User: Which surface of the bacterial glutaredoxin-like protein NrdH does this minibinder cover?

Target: MTAINIKSARVVIYTTLRCPHCQHLKRWLKRNKVPFLDFNVGKPGKMQKQFFEIGGQTVPLIVIGSNKFVGFNPNQLKKVLQREGLL

Starting binder: NDEEEEEEEEIQETKGFYFFVFENRFRKLRKKVEDNGLSELAERYLIKWSQMEDSLFMMLHLAKNLKEVKRAYRIAKIMIDKLERKIDKLLN

The two are predicted to dock like this:
Amino acid sequence: MTAINIKSARVVIYTTLRCPHCQHLKRWLKRNKVPFLDFNVGKPGKMQKQFFEIGGQTVPLIVIGSNKFVGFNPNQLKKVLQREGLL
Amino acid sequence: NDEEEEEEEEIQETKGFYFFVFENRFRKLRKKVEDNGLSELAERYLIKWSQMEDSLFMMLHLAKNLKEVKRAYRIAKIMIDKLERKIDKLLN
Repeated sequence: MTAINIKSARVVIYTTLRCPHCQHLKRWLKRNKVPFLDFNVGKPGKMQKQFFEIGGQTVPLIVIGSNKFVGFNPNQLKKVLQREGLL
Repeated sequence: NDEEEEEEEEIQETKGFYFFVFENRFRKLRKKVEDNGLSELAERYLIKWSQMEDSLFMMLHLAKNLKEVKRAYRIAKIMIDKLERKIDKLLN
């Protein structure tokens, strides 16, 4: 059985307020003109529940397609985005 | 200005909620297709669904107010509901 391989190179980030690494990530993405959606998970609600369901523990969490990256690592992020055609 | 910051937070949270509604539906339907065996036609509908979600993502990214966010949601919902019905018909 062949699994359906549908790739969508969309950048979603999970952040909280008062998070310096989250602010650095957002600034980096904006500077590089990378479209993204920013989901605040600092308070109870559906977004926080989804964050935990996908295995989120700390912020920022970056989801690009099917891949998850914890924290802000600009060199790693640049390589992944270039591979996905988003840079 | 606290009111502008609160409005922006509501806009971002609404964008997130709408986007995840379709991601959850897609994930569930994709699993049903995989569990019942693959058909070429069902795979083509799932690809179209993914393309509509890409369009939704960009509409949400560019939306500046709740009216635009809700419009993006309504546009995407019409097309995705049609695709889901077509896939469900193939599976049932």

Expert: Two binder helices cover the target's N-terminal loop around I6 and R10, the stretch from P35 to F39, and a helix bearing K46, M47 and Q50. All structures and binding outcomes here are computed, not measured. Each mutant is built on and compared with the baseline, the best design so far.

User: Is binding tighter, looser or the same with binder substitutions F26L and R30L?

Expert: About the same in prediction, so neither stays. On the first helix, L26 brushes target I6, where phenylalanine had no stable partner, and L30 rests against target I4, which arginine only grazed.

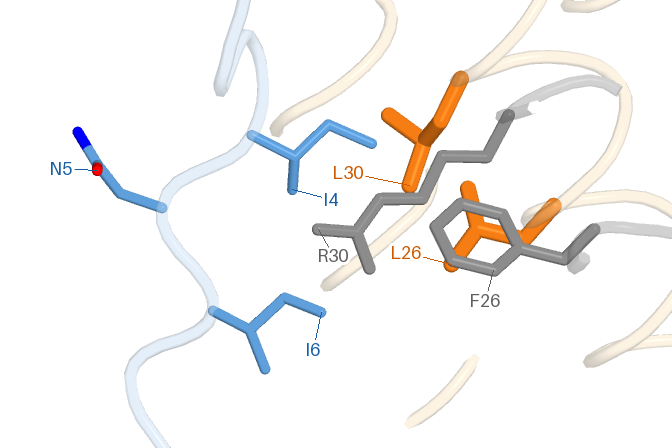
F26L and R30L near target I4, N5 and I6, with old side chains gray, new ones orange and target residues blue. Throughout, dashed lines are the polar contacts of just the one model drawn; the text follows the consensus of the predictions, so the two can differ.

User: Is the R30I, F57Q mutant worse than the baseline?

Expert: Yes, it is predicted worse and is dropped. On the second helix, F57 lay against target R10, V11 and P35 through L37. The mutant cannot be placed reliably, perhaps because it loses that ring.

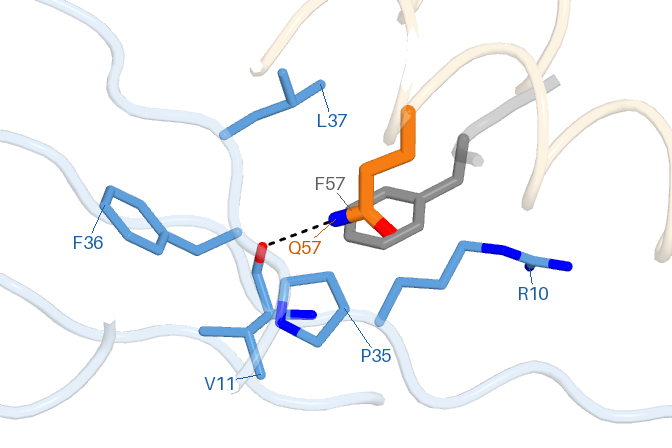
F57Q beside target R10, V11 and P35 through L37.

User: How would binding shift with R30M and G37L?

Expert: No shift is expected, and the baseline stands. Neither the methionine nor the binder's new loop leucine holds on to the target, and contacts gained elsewhere with target M1 and I6 bring no evident benefit.

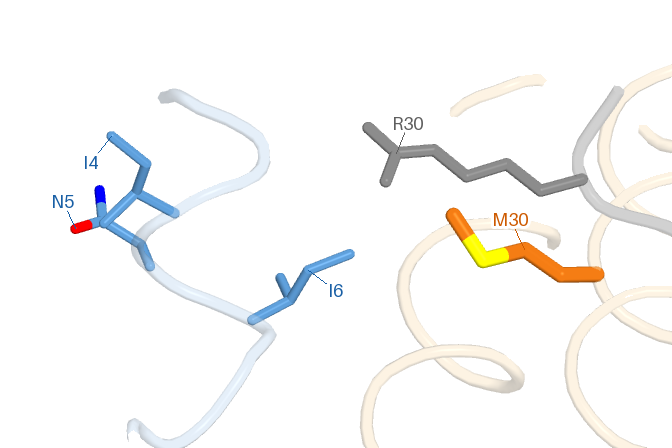
R30M near target I4, N5 and I6.

User: Does R30V with F57E enhance affinity?

Expert: No, predicted affinity falls sharply, so both are discarded. No trustworthy complex emerges. Burying a carboxylate in the largely nonpolar site of binder F57 is plausibly costly, though R30V may contribute.

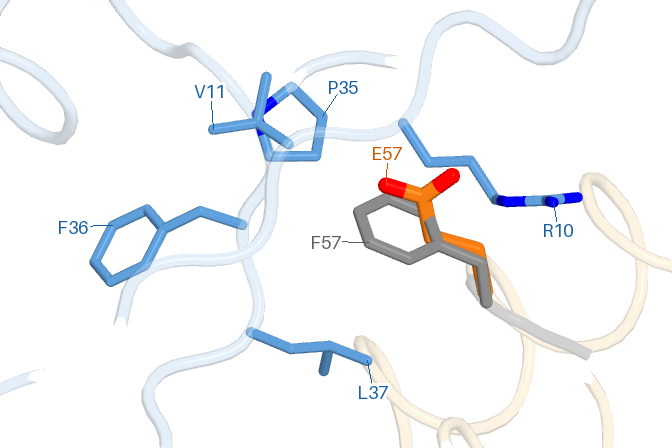
F57E laid onto the earlier pose, near target R10, V11 and P35 through L37.

User: Is the G16A, S50D mutant the better binder?

Expert: Yes, predicted better, and it becomes the baseline. A16 sets a methyl group against target F39 and M47, which glycine hardly reached. Where serine skimmed target K7 and R10, D50 leans on K7, hydrogen-bonds to S8 and forms a salt bridge with R10. Either substitution could explain the gain.

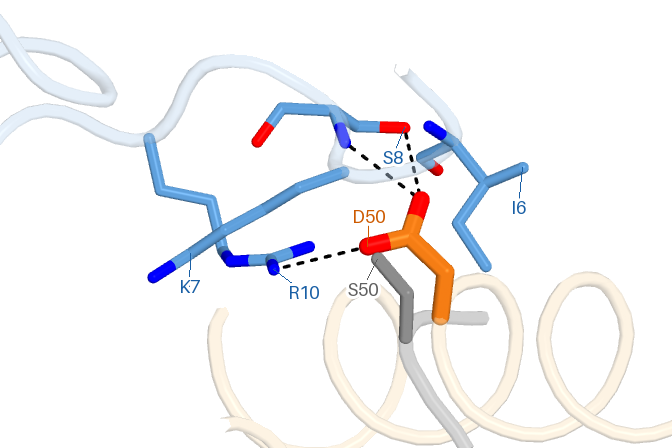
S50D beside target I6, K7, S8 and R10.

User: What is the verdict on F57I with M58F?

Expert: Much looser in prediction, so neither is kept. The binder's F57 and M58 both met target P35, and the mutant has no dependable placement. Branched isoleucine may substitute poorly for a flat ring, or F58 may crowd the site.

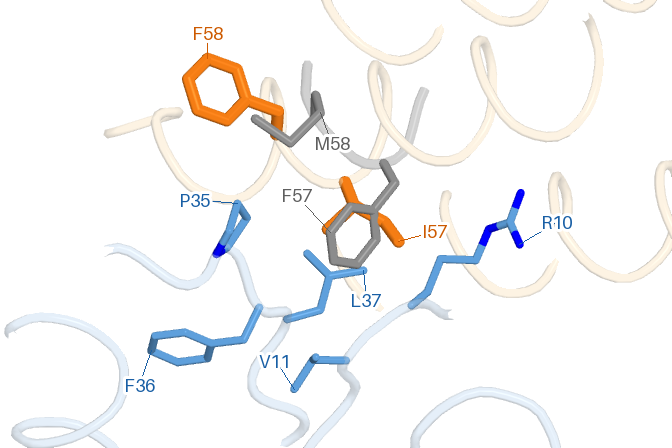
F57I and M58F near target R10, V11 and P35 through L37.

User: Is binding worse with E23D and L46Q?

Expert: Yes, it is modelled as worse, and the baseline holds. The shorter D23 loses glutamate's salt bridges to target K7 and R10, while Q46 gives up a faint touch on target I6. The binder also shifts, losing its D50 hydrogen bonds to target S8.

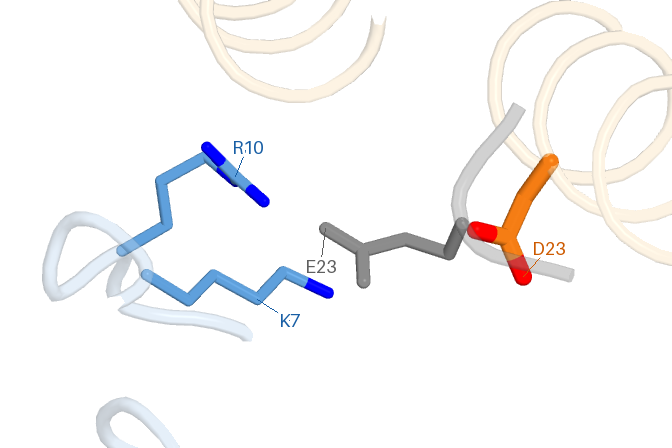
E23D near target K7 and R10.

User: What would F20I and L46V do to binding?

Expert: It is expected to weaken, so both are dropped. I20 adds target F39 and M47 to phenylalanine's Q50 contact, and V46 sits more firmly on target I6. However, binder E23 loses both salt bridges, which may outweigh that packing.

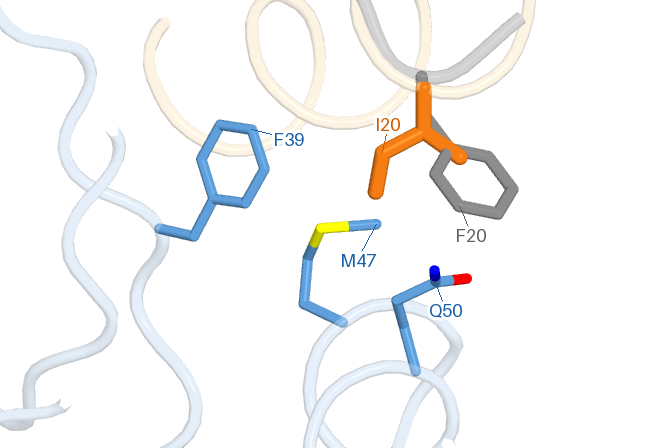
F20I beside target F39, M47 and Q50.

User: Is affinity enhanced by F26L with E43M?

Expert: No, computed affinity is comparable, leaving the baseline unchanged. M43 meets target M1 as glutamate did, while L26 loses the ring's contact with target K7. Binder E23 again loses its salt bridges, so that loss does not always carry a penalty.

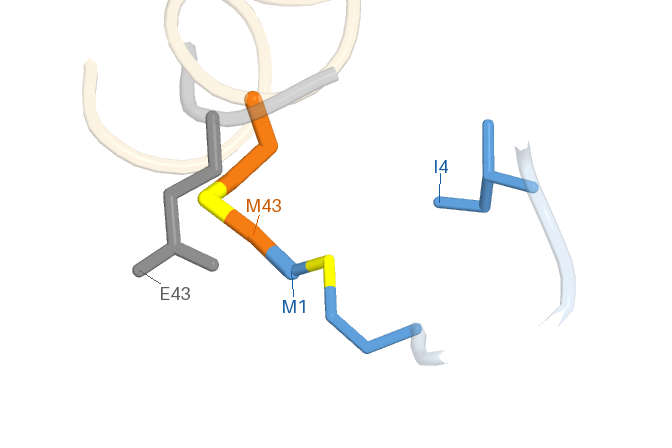
E43M near target M1 and I4.

User: Do F20M and E53Q make a better binder?

Expert: No, it is predicted comparable, and neither carries forward. M20 keeps target Q50 and adds F39, while Q53 trades a salt bridge with target R10 for a glancing contact. The effects may cancel, or both may be small.

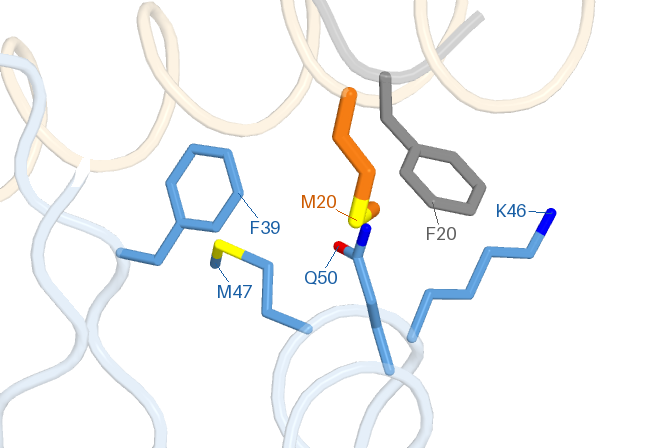
F20M near target F39, K46, M47 and Q50.

User: Tighter, looser or the same with F19Y and E53L?

Expert: Tighter in prediction, giving a new baseline. Y19 retains phenylalanine's contacts with target R10, V12 and L37, adds F39 and hydrogen-bonds to R10. L53 replaces a salt bridge with packing against that same arginine. Together they may suit its mix of polar tip and hydrocarbon stem.

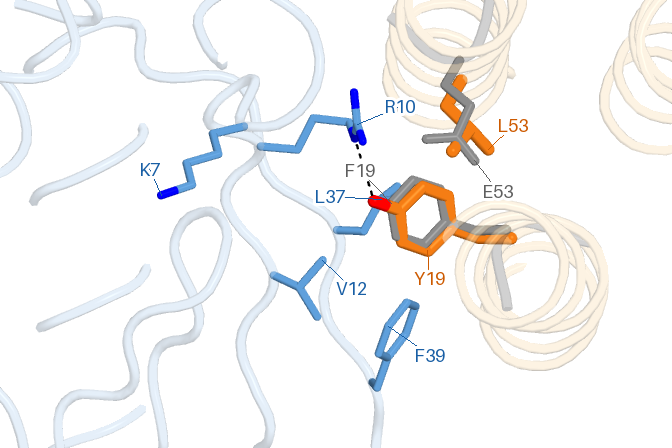
F19Y and E53L near target R10, V12, L37 and F39.

User: Does the F20M, E43K mutant bind worse?

Expert: No, it is modelled as equivalent, so the baseline stays. M20 keeps target M47 and Q50 and exchanges F39 for K46. Binder K43 just grazes target I4, where glutamate had no lasting contact.

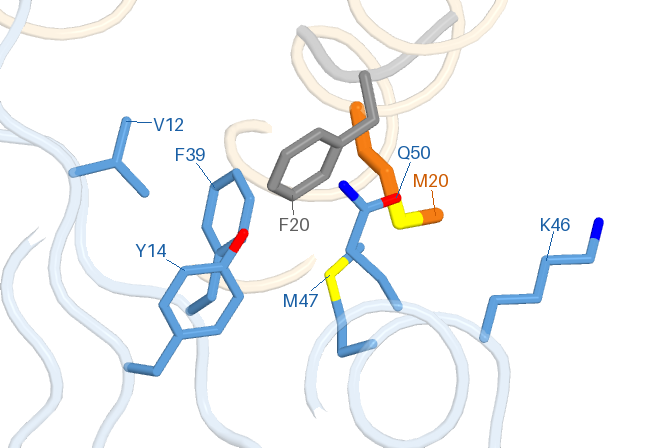
F20M beside target F39, K46, M47 and Q50.

User: How would binding respond to E13G and F57Y?

Expert: It is predicted to weaken greatly, and both are discarded. Y57 hydrogen-bonds to the backbone of target V11 and P35 but loses phenylalanine's packing on them and on F36. Binder position 13 has no stable contact either way. The longer tyrosine may fit poorly, or glycine may destabilize the helix.

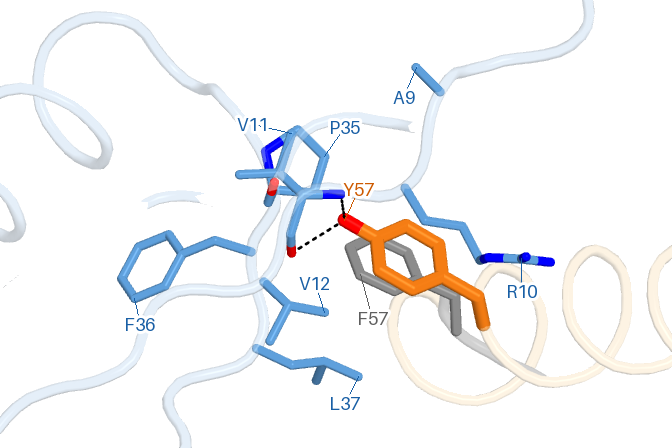
F57Y among target R10, V11 and P35 through L37.

User: Do D50N and F57H enhance affinity?

Expert: Yes, predicted affinity rises, and both join the baseline. N50 gives up aspartate's salt bridge and its bond to target S8, instead hydrogen-bonding to target R10 and the K7 backbone. H57 keeps most of phenylalanine's packing and hydrogen-bonds to the target's V11 backbone. Its compact ring may allow both, though its share of the gain is unknown.

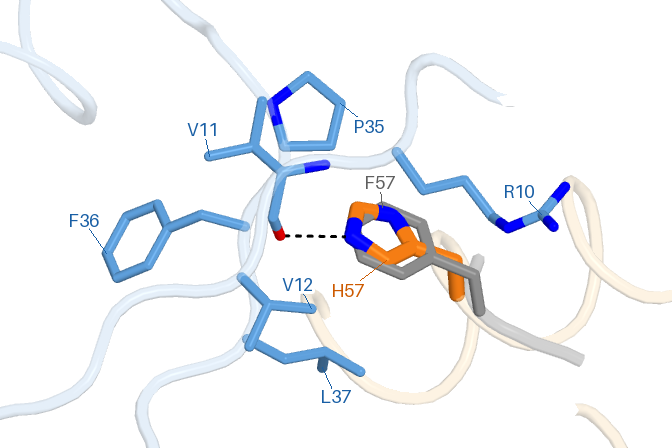
F57H among target R10, V11 and P35 through L37.

User: Is the Q12E, R30I mutant better?

Expert: No, predicted comparable, so neither stays. E12 only brushes target D38 and I30 lies against target I4, much as the old residues did.

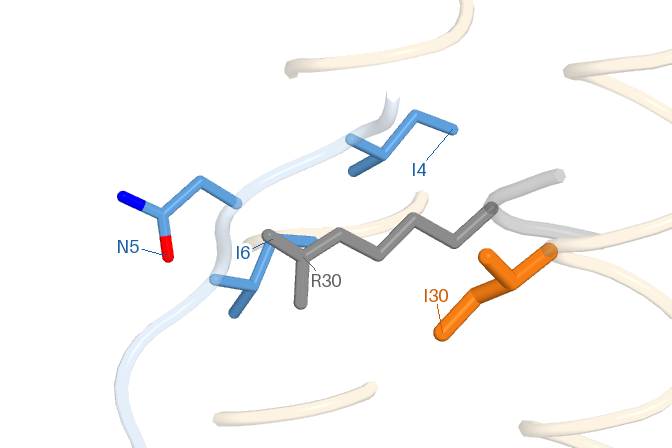
R30I near target I4, N5 and I6.

User: Your verdict on Y19H with N50E?

Expert: Far looser in prediction, and the baseline remains. H19 loses tyrosine's hydrogen bond and packing with target R10. E50 forms a salt bridge there but loses asparagine's hydrogen bonds to target R10 and K7. Charge pairing apparently cannot make up for these losses.

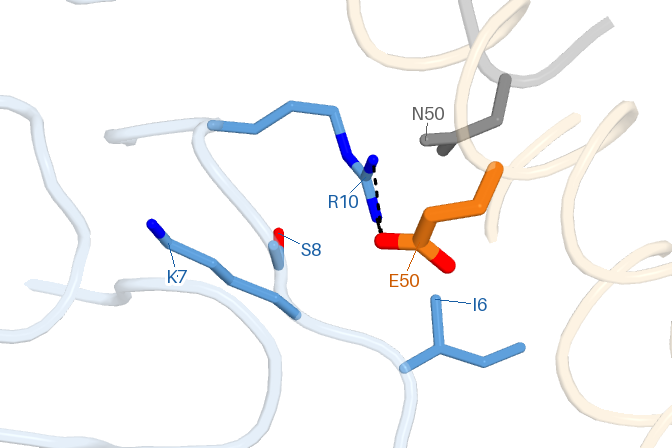
N50E beside target I6, K7, S8 and R10.

User: Is the A16L, E43Q mutant worse?

Expert: No, it is predicted better, and both are kept. L16 extends alanine's contacts with target F39 and M47 to K46 and Q50, and binder Q12 gains a hydrogen bond to the target's D38 backbone. Q43 meets target I4 as glutamate did. Fuller packing by leucine is a plausible cause, but is not isolated.

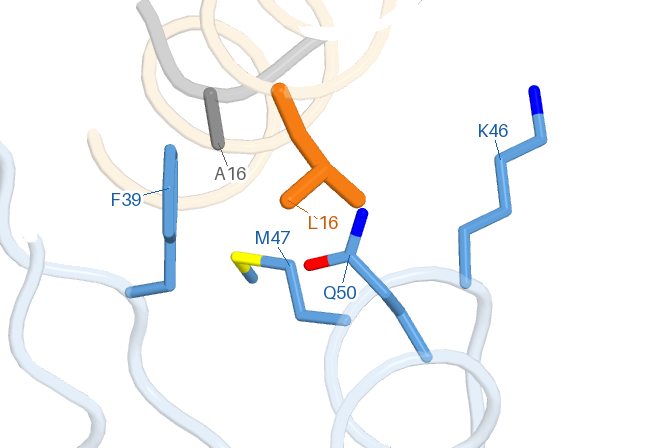
A16L beside target F39, K46, M47 and Q50.

User: Which design is best overall?

Expert: That last mutant, predicted to bind far better than the start, with a confidently modelled interface. It carries G16L, F19Y, E43Q, S50N, E53L and F57H.

Final binder: NDEEEEEEEEIQETKLFYYFVFENRFRKLRKKVEDNGLSELAQRYLIKWNQMLDSLHMMLHLAKNLKEVKRAYRIAKIMIDKLERKIDKLLN

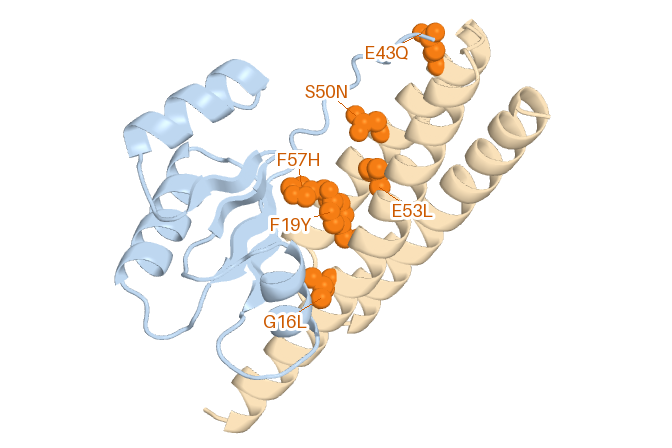
The final complex, with the target pale blue, the binder pale orange and side chains that differ from the start as orange spheres.

User: What does this target want from a binder?

Expert: The predictions favor surrounding target R10 with mixed chemistry: hydrogen bonds from binder Y19 and N50, packing from L53, and salt bridges from E23 and D54. Over target F39, M47 and Q50, they favor leucine at binder position 16, with phenylalanine or methionine at 20. Along target P35 through L37, they favor a compact ring at binder position 57, histidine or phenylalanine, flanked by M58, L60 and H61. Binder positions 26, 30 and 43 appear tolerant.

Because substitutions come in pairs, individual blame is uncertain, but the predictions argue against glutamine, glutamate, isoleucine or tyrosine at binder position 57, and against Y19H with N50E, E23D with L46Q, and F20I with L46V.